# Side-chain chemistry at a nanobody interface with an ArsR-type protein

A surface that mixes glutamines, charged groups and hydrophobic side chains poses a chemical problem: a binder must cover the nonpolar atoms without leaving polar ones deprived of both water and partners. Here that surface, mostly helices and loops, belonged to a bacterial HTH arsR-type domain-containing protein. All structures and changes in binding came from computational prediction, not from laboratory measurement.

Target: MVSDPLLLYKALSEETRLKSLLLMQQQGELCVCDLMNALNLSQPKVSRHLAELRKHGLVLDDRRGKWVYYRINPHLEGWVQQILKITLEHNFSVIKKEVSAINSMSCSNDD

Starting nanobody: EVQLVESGGGLVQPGGSLTLSCAASGFTFSENLMAWYRQAPGKKRELVAGINAFEIRFYADSVKGRFTISRDNAKNSVYLQMNSLRAEDTAVYYCAALERDRRTGRRYLYWGQGTLVTVSS

Predicted complex (target, then binder):
Amino acid sequence: MVSDPLLLYKALSEETRLKSLLLMQQQGELCVCDLMNALNLSQPKVSRHLAELRKHGLVLDDRRGKWVYYRINPHLEGWVQQILKITLEHNFSVIKKEVSAINSMSCSNDD
Amino acid sequence: EVQLVESGGGLVQPGGSLTLSCAASGFTFSENLMAWYRQAPGKKRELVAGINAFEIRFYADSVKGRFTISRDNAKNSVYLQMNSLRAEDTAVYYCAALERDRRTGRRYLYWGQGTLVTVSS
Repeated sequence: MVSDPLLLYKALSEETRLKSLLLMQQQGELCVCDLMNALNLSQPKVSRHLAELRKHGLVLDDRRGKWVYYRINPHLEGWVQQILKITLEHNFSVIKKEVSAINSMSCSNDD
Repeated sequence: EVQLVESGGGLVQPGGSLTLSCAASGFTFSENLMAWYRQAPGKKRELVAGINAFEIRFYADSVKGRFTISRDNAKNSVYLQMNSLRAEDTAVYYCAALERDRRTGRRYLYWGQGTLVTVSS
């Protein structure tokens, strides 16, 4: 799966996917609506990038009632997990605006 | 009731060190993101450092390499070790908790009362 460095770095070298991974890492997990609001993107565009991340085994989804949540795959090899951890730890400014948007609201779907 | 109580603030000289503590109660501490924010007079409250339930840490650019956040789930506490302090670090420091309702996904952001840190010669 994502044990090939070239595949990992290709997956990370797109702004929406990079920010989505960093946001999931920072928050622990996120709903699709959180990503739509934080990134100011349409649902189809967000879903396409999440599907790409899921295809490579970088993220897992979990349905809870009417909500689908995404998180970093906890079964990733240690070196992959460390790359994501170190990236966020030293580059929080990349997602600072998006984190503020997420923290000020809940998912936009009807409860 | 969620309560966050900061301690450890005070007056310190430039280049000095200080450790802030935040004791938390009223929620499941180990499952929630904890953070330190600060606010200087006339400025917006800004994130300083955070640590999530998986101990993933993140820092504002202005404090990287100087500040370290940590947590002790057994004591329901989060800490901020501040080294190489500068005059621009002078601010009221706030402990914050982001609680997420696992069933609904709603987020609740809680704040402590703040502790003053003054860096001055």

Numbering is sequential along each chain rather than by an antibody scheme, and residues are the binder's unless assigned to the target. A script made each candidate by swapping residues in the incumbent, the best design up to that point.

## The CDR contacts around target Q25 to E29

The first candidate combined A53S, I56V, L98G and R100I. In CDR2, A53 had no lasting contact and I56 lay against target Q25 and K85. In CDR3, L98 rested on target N103 and R100 hydrogen-bonded to the target's E29 backbone. The swaps made predicted binding far worse. No reliable complex emerged, and the loss could not be traced to one swap.

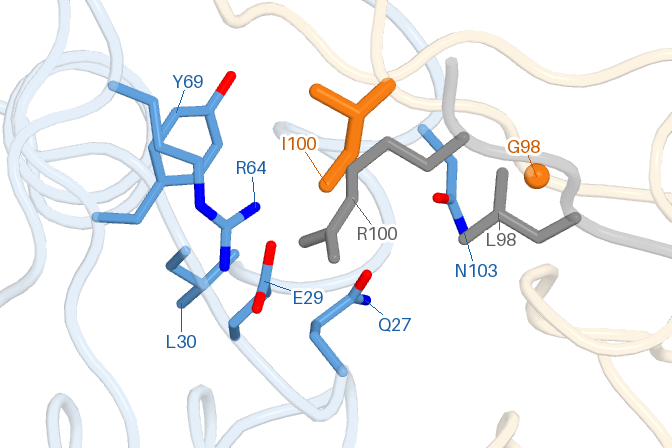
R100I and L98G near target Q27, E29 and N103, with old side chains gray, new ones orange and target residues blue. Dashes in these pictures mark polar contacts in a single prediction; the description keeps to bonds found in a majority of the models.

The next candidate took only I56V and R100I, altering the same contacts with target Q25, K85 and E29. It showed essentially unchanged predicted binding, and the starting design remained the incumbent. V56 kept both partners, while I100 lost the hydrogen bond and only grazed target Q27. A new salt bridge from R102 to target E29 may have compensated.

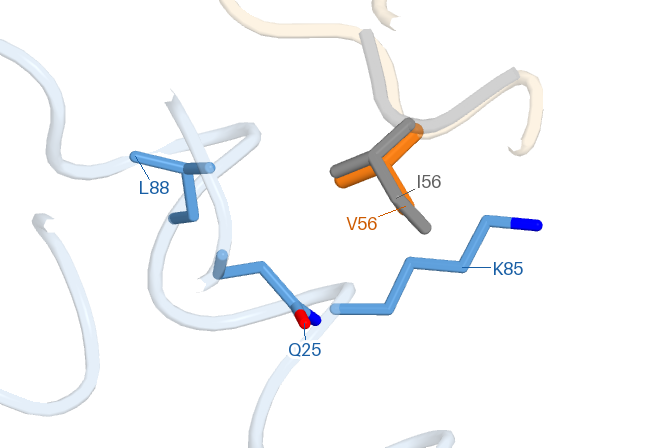
I56V beside target Q25, K85 and L88.

F58P, L98I, T104D and R106H came together. F58 had lain against target Q26, L88 and F92, and L98 against target N103; R106 had formed a salt bridge with target D111, and T104 had no regular partner. After these swaps, the binder was expected to bind far more loosely. Its position became uncertain. Proline could have cost both aromatic packing and backbone geometry, although its effect was not isolated.

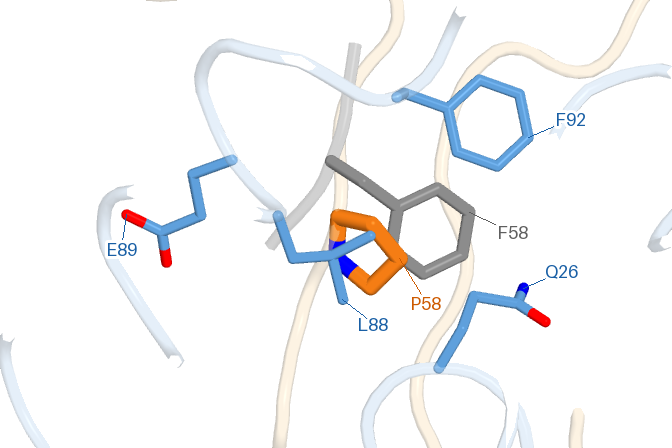
F58P among target Q26, L88, E89 and F92.

L33N changed a CDR1 leucine touching target Q26, while R100I replaced the arginine bonded to target E29. The pair made modelled binding far worse, with no dependable docking. Because R100I had been tolerated alongside I56V, suspicion fell on the polar asparagine.

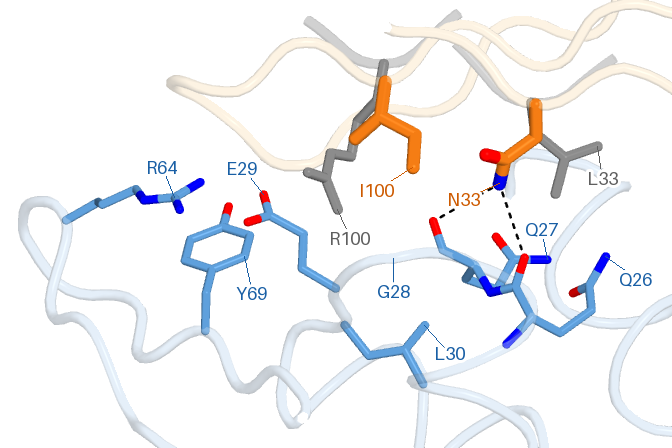
L33N and R100I near target Q26, Q27 and E29.

R106Y and R107G replaced neighbouring CDR3 arginines. R106 had paired with target D111, while R107 had formed a salt bridge with target D34, hydrogen-bonded to target Q27 and leaned on target I102. The variant showed greatly reduced predicted binding. No clear pose remained, plausibly because positive charge had been withdrawn from an acidic region.

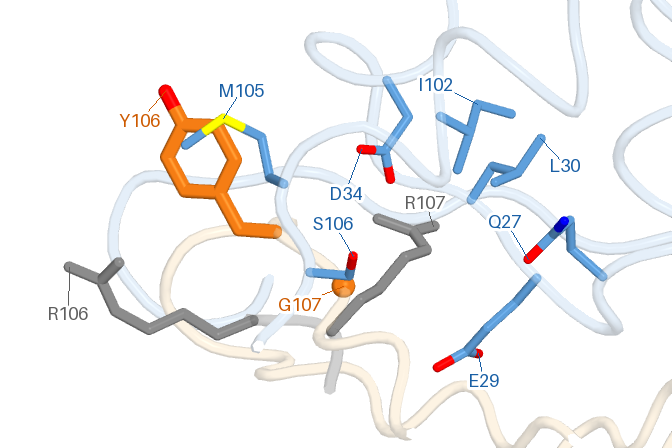
R106Y and R107G near target Q27, D34, I102 and S106.

## The target's L88 and F92 patch and the CDR3 flank

F58Y added a hydroxyl to the ring lying on target Q26, L88 and F92, and came with R100I at the target E29 contact. Afterwards, the binder was predicted to bind far more loosely. It could not be placed reliably. The earlier tolerance of R100I suggested that the hydroxyl suited this largely nonpolar patch poorly.

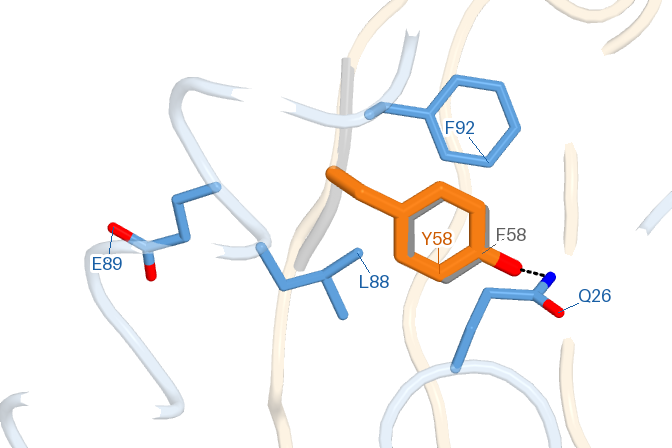
F58Y beside target Q26, L88, E89 and F92.

F58W enlarged the same ring, and R106K replaced the arginine paired with target D111. Together they made predicted binding better, and this candidate became the incumbent. W58 retained target Q26, L88 and F92, K106 lay against target S106 in place of the salt bridge, and L33 lost its contact with target Q26. The broader indole may have covered the patch more fully, but the two swaps were not separated.

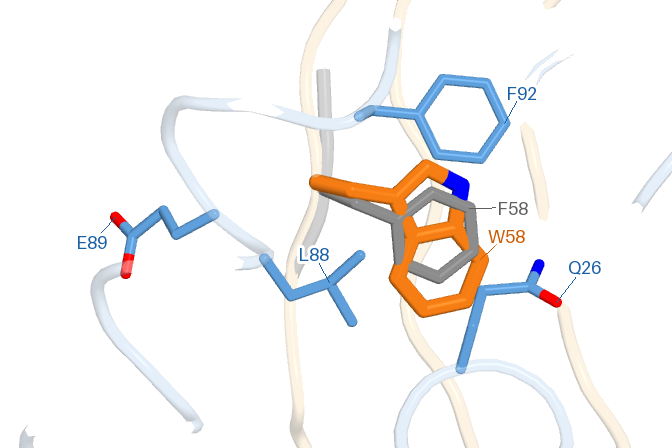
F58W among target Q26, L88, E89 and F92.

W58Y then exchanged the indole on that patch for a phenol. The variant showed sharply reduced computed binding. Y58 touched the same residues and added a hydrogen bond to target Q26, and L33 regained its contact, so the contacts alone did not explain the loss. Taking the hydroxyl out of water may have cost more than its bond returned.

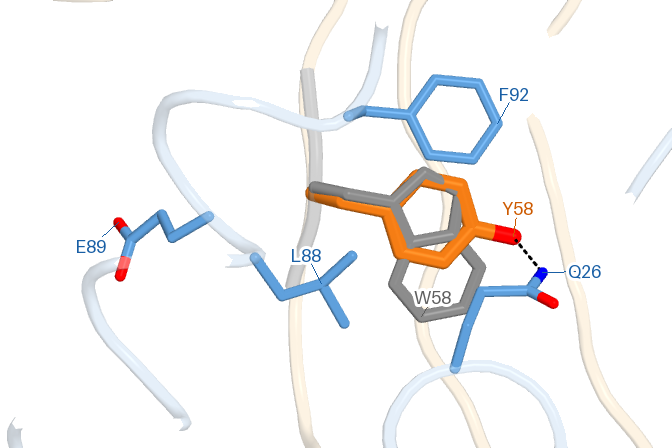
W58Y beside target Q26, L88, E89 and F92.

R107N shortened and neutralized the side chain that, in this incumbent, paired with target D34 and rested on target I102 and N103. After the swap, the binder was expected to bind more loosely. N107 hydrogen-bonded to the backbone of target I102, N103 and M105 and still touched N103, but these neutral interactions apparently did not replace the salt bridge.

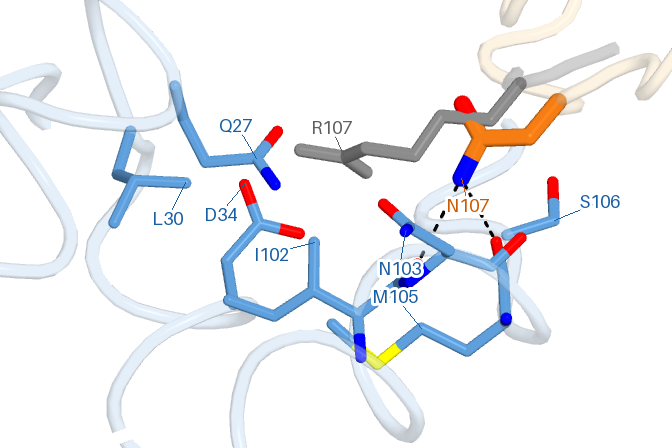
R107N near target D34, I102, N103 and M105.

W58M put a flexible thioether in place of the ring on target Q26, L88 and F92. It made predicted binding far worse and left the pose unresolved. Hydrophobicity alone seemed insufficient without a broad, rigid face.

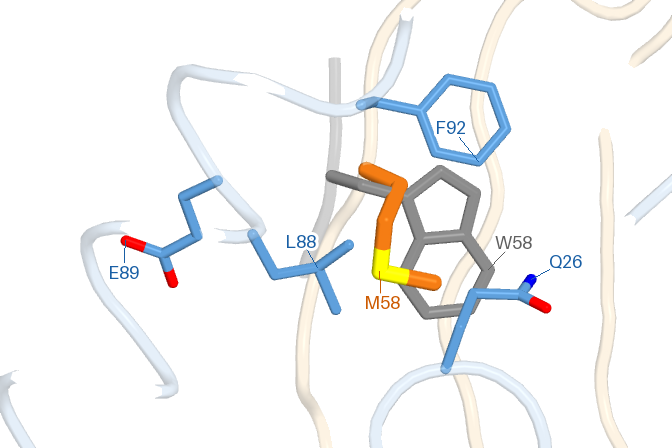
W58M among target Q26, L88, E89 and F92.

## The polar surface around target Q27 and D34

N52L, F54S, L98Y and R107I were combined. N52 had hydrogen-bonded to the backbone of target Q25 and Q26, F54 had brushed target G28, L98 had skimmed target Q27 and N103, and R107 had engaged target D34, I102 and N103. The variant showed much weaker modelled binding, without a credible pose. Aliphatic side chains at 52 and 107 could not supply the former polar bonds, which may have contributed.

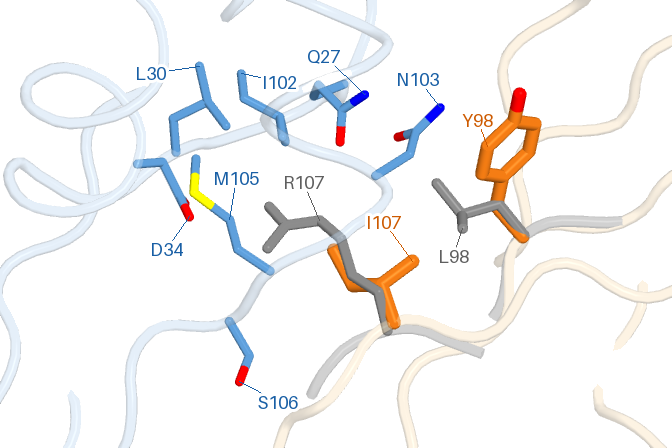
R107I and L98Y, laid onto the earlier design's pose, near target Q27, D34, I102 and N103.

R100I was next made alone, replacing the arginine bonded to the target's E29 backbone. After this swap, the binder was predicted to bind more tightly, and the new incumbent carried F58W, R100I and R106K. I100 made only glancing contact with target Q27, while Y59 gained a hydrogen bond from its backbone to that of target E89. The benefit may therefore have come from a small shift in how the binder sat.

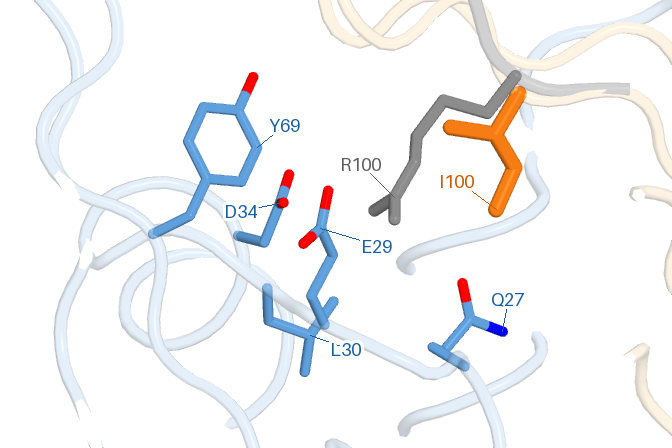
R100I near target Q27, E29, L30 and D34.

N52S and R107S placed serines where N52 had reached the backbone of target Q25 and Q26 and R107 had reached target Q27, D34 and I102. They made computed binding far worse, and no well-defined complex formed. Serine can hydrogen-bond, but it is uncharged and was probably too short at one or both positions.

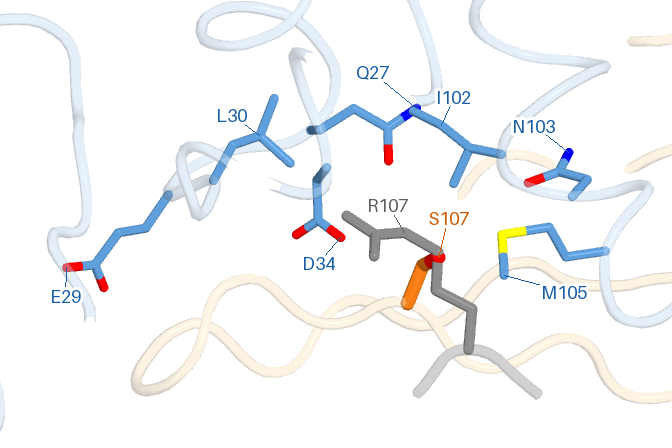
R107S near target Q27, D34 and I102.

Another candidate carried R57Y, R103K, R107S and Y108T. R107 had held target Q27, D34 and I102, whereas R103 had no stable partner. R57 had lightly met target L88 and E89, as Y108 had target S106, C107, N109 and D110. The variant showed greatly reduced predicted binding and an uncertain orientation. Loss of R107 was again a plausible cause, though not an isolated one.

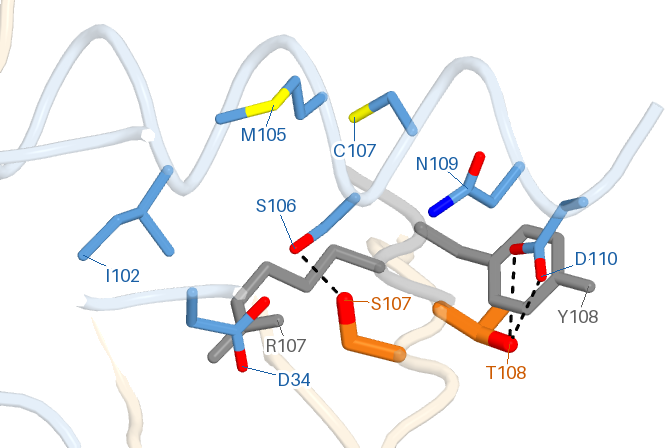
R107S and Y108T near target D34, I102, S106 and D110.

L33Y and N52Q enlarged the leucine against target Q26 and the asparagine bonded to the backbone of target Q25 and Q26. After both swaps, the binder was expected to bind far more loosely. No trustworthy pose was found. The ring may have crowded this segment, or the longer amide may have overshot its partners.

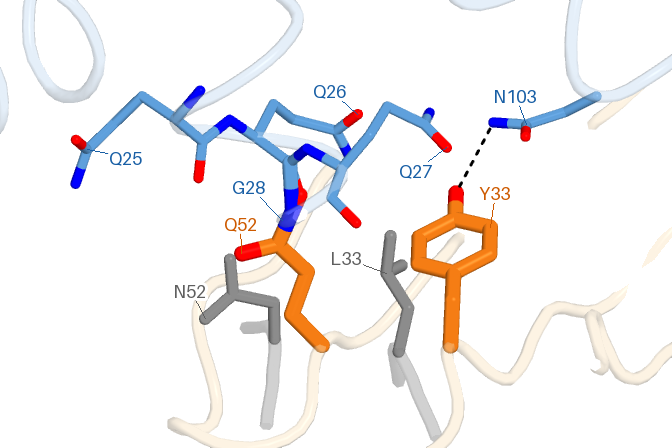
L33Y and N52Q beside target Q25, Q26, Q27 and G28.

## The hydrophobic patch and the interface rim

W58T substituted a small, branched, polar residue for the indole on target Q26, L88 and F92. It made predicted binding far worse, with no settled placement. Threonine presumably left much of the patch uncovered.

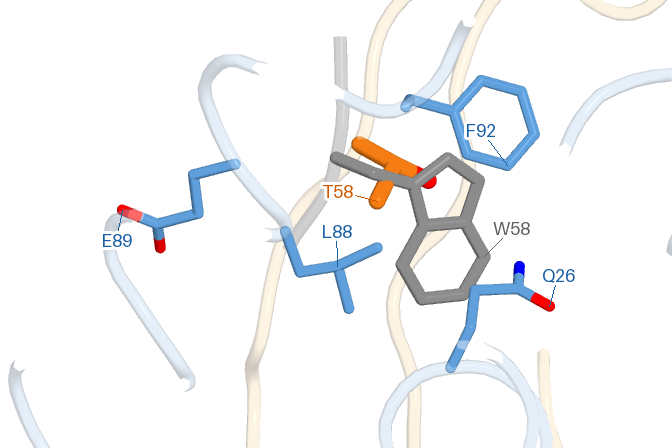
W58T among target Q26, L88, E89 and F92.

L109R introduced a charge at a CDR3 position that had just reached target S106 and C107. The variant showed reduced modelled binding. R109 hydrogen-bonded to the target's N103 backbone, but the backbone bond between Y59 and target E89 disappeared. The new contact may have pulled the binder from a more favorable seat.

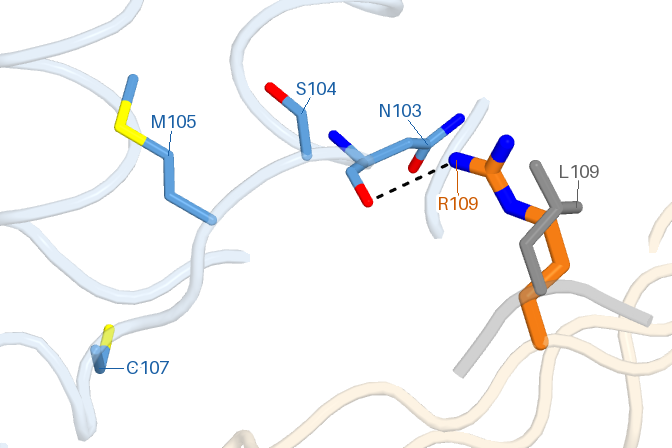
L109R near target N103, S104, M105 and C107.

A53R, E55G, R57K and I100Y were applied together. A53 and E55 had no persistent contacts, R57 had grazed target L88 and E89, and I100 had brushed target Q27. After these swaps, the binder was predicted to bind more tightly, and all four passed into the incumbent. R53 and G55 still lacked partners, and K57 remained peripheral. Y100 both lay against and hydrogen-bonded to target E29, which also gained a salt bridge from R102. Fuller engagement of this glutamate was a likely explanation, although no single swap could be credited.

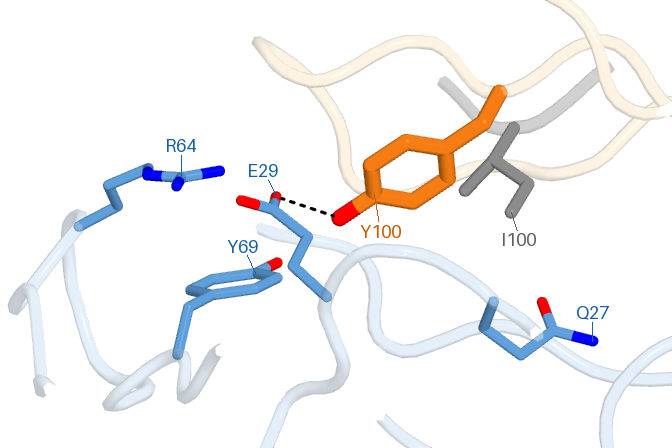
I100Y near target Q27, E29, R64 and Y69.

W58Y was repeated in this background, where the indole still rested on target Q26, L88 and F92. The variant showed reduced predicted binding and was not retained. Y58 kept those contacts and hydrogen-bonded to target Q26, but N52 lost its bond to that residue's backbone. Accommodating the hydroxyl may have disturbed the neighbouring polar geometry.

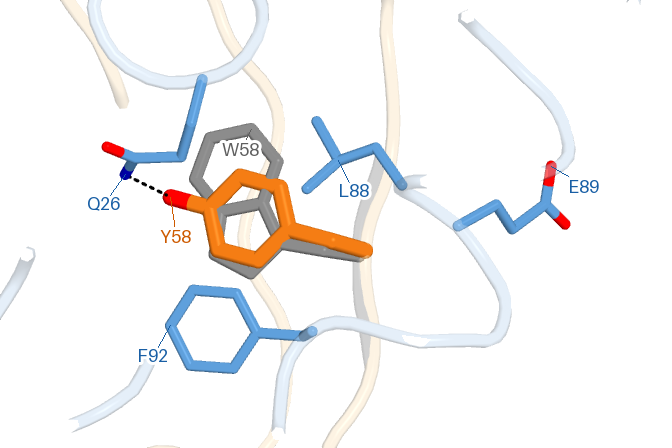
W58Y among target Q26, L88, E89 and F92.

## The interface as a whole

The best design differed from the start by A53R, E55G, R57K, F58W, R100Y and R106K. It was predicted to bind far better than the starting nanobody, and its interface was modelled with confidence.

Final nanobody: EVQLVESGGGLVQPGGSLTLSCAASGFTFSENLMAWYRQAPGKKRELVAGINRFGIKWYADSVKGRFTISRDNAKNSVYLQMNSLRAEDTAVYYCAALEYDRRTGKRYLYWGQGTLVTVSS

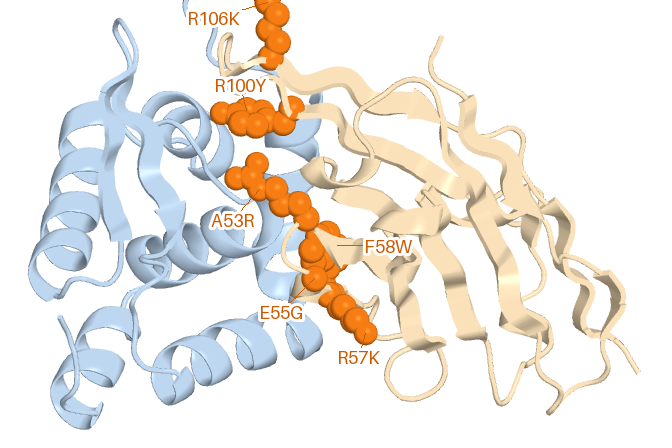
The whole final complex, with the target pale blue, the binder pale orange and side chains that differ from the start as orange spheres.

The predictions favored a broad aromatic side chain without a hydroxyl at position 58, with tryptophan lying across target Q26, L88 and F92 in the best design. Around it, L47 met target F92, I56 met target Q25 and K85, and Y59 and K64 bonded to the backbone of target E89 and H90, respectively. On the polar side, they favored a long, positive arginine at 107, reaching target D34 and Q27. They were also consistent with keeping a short amide at 52 for the backbone of target Q25 and Q26, although that position was never changed alone. Position 100 was more permissive, and the best design engaged target E29 through tyrosine there together with R102.

The predictions disfavored tyrosine, methionine or threonine at 58, arginine at 109, and every candidate that replaced L33, N52, L98 or R107, of which only R107 was tested singly. An added hydrogen bond did not improve predicted binding when it came at the expense of the indole, the salt bridge to target D34 or the backbone pairing with target E89.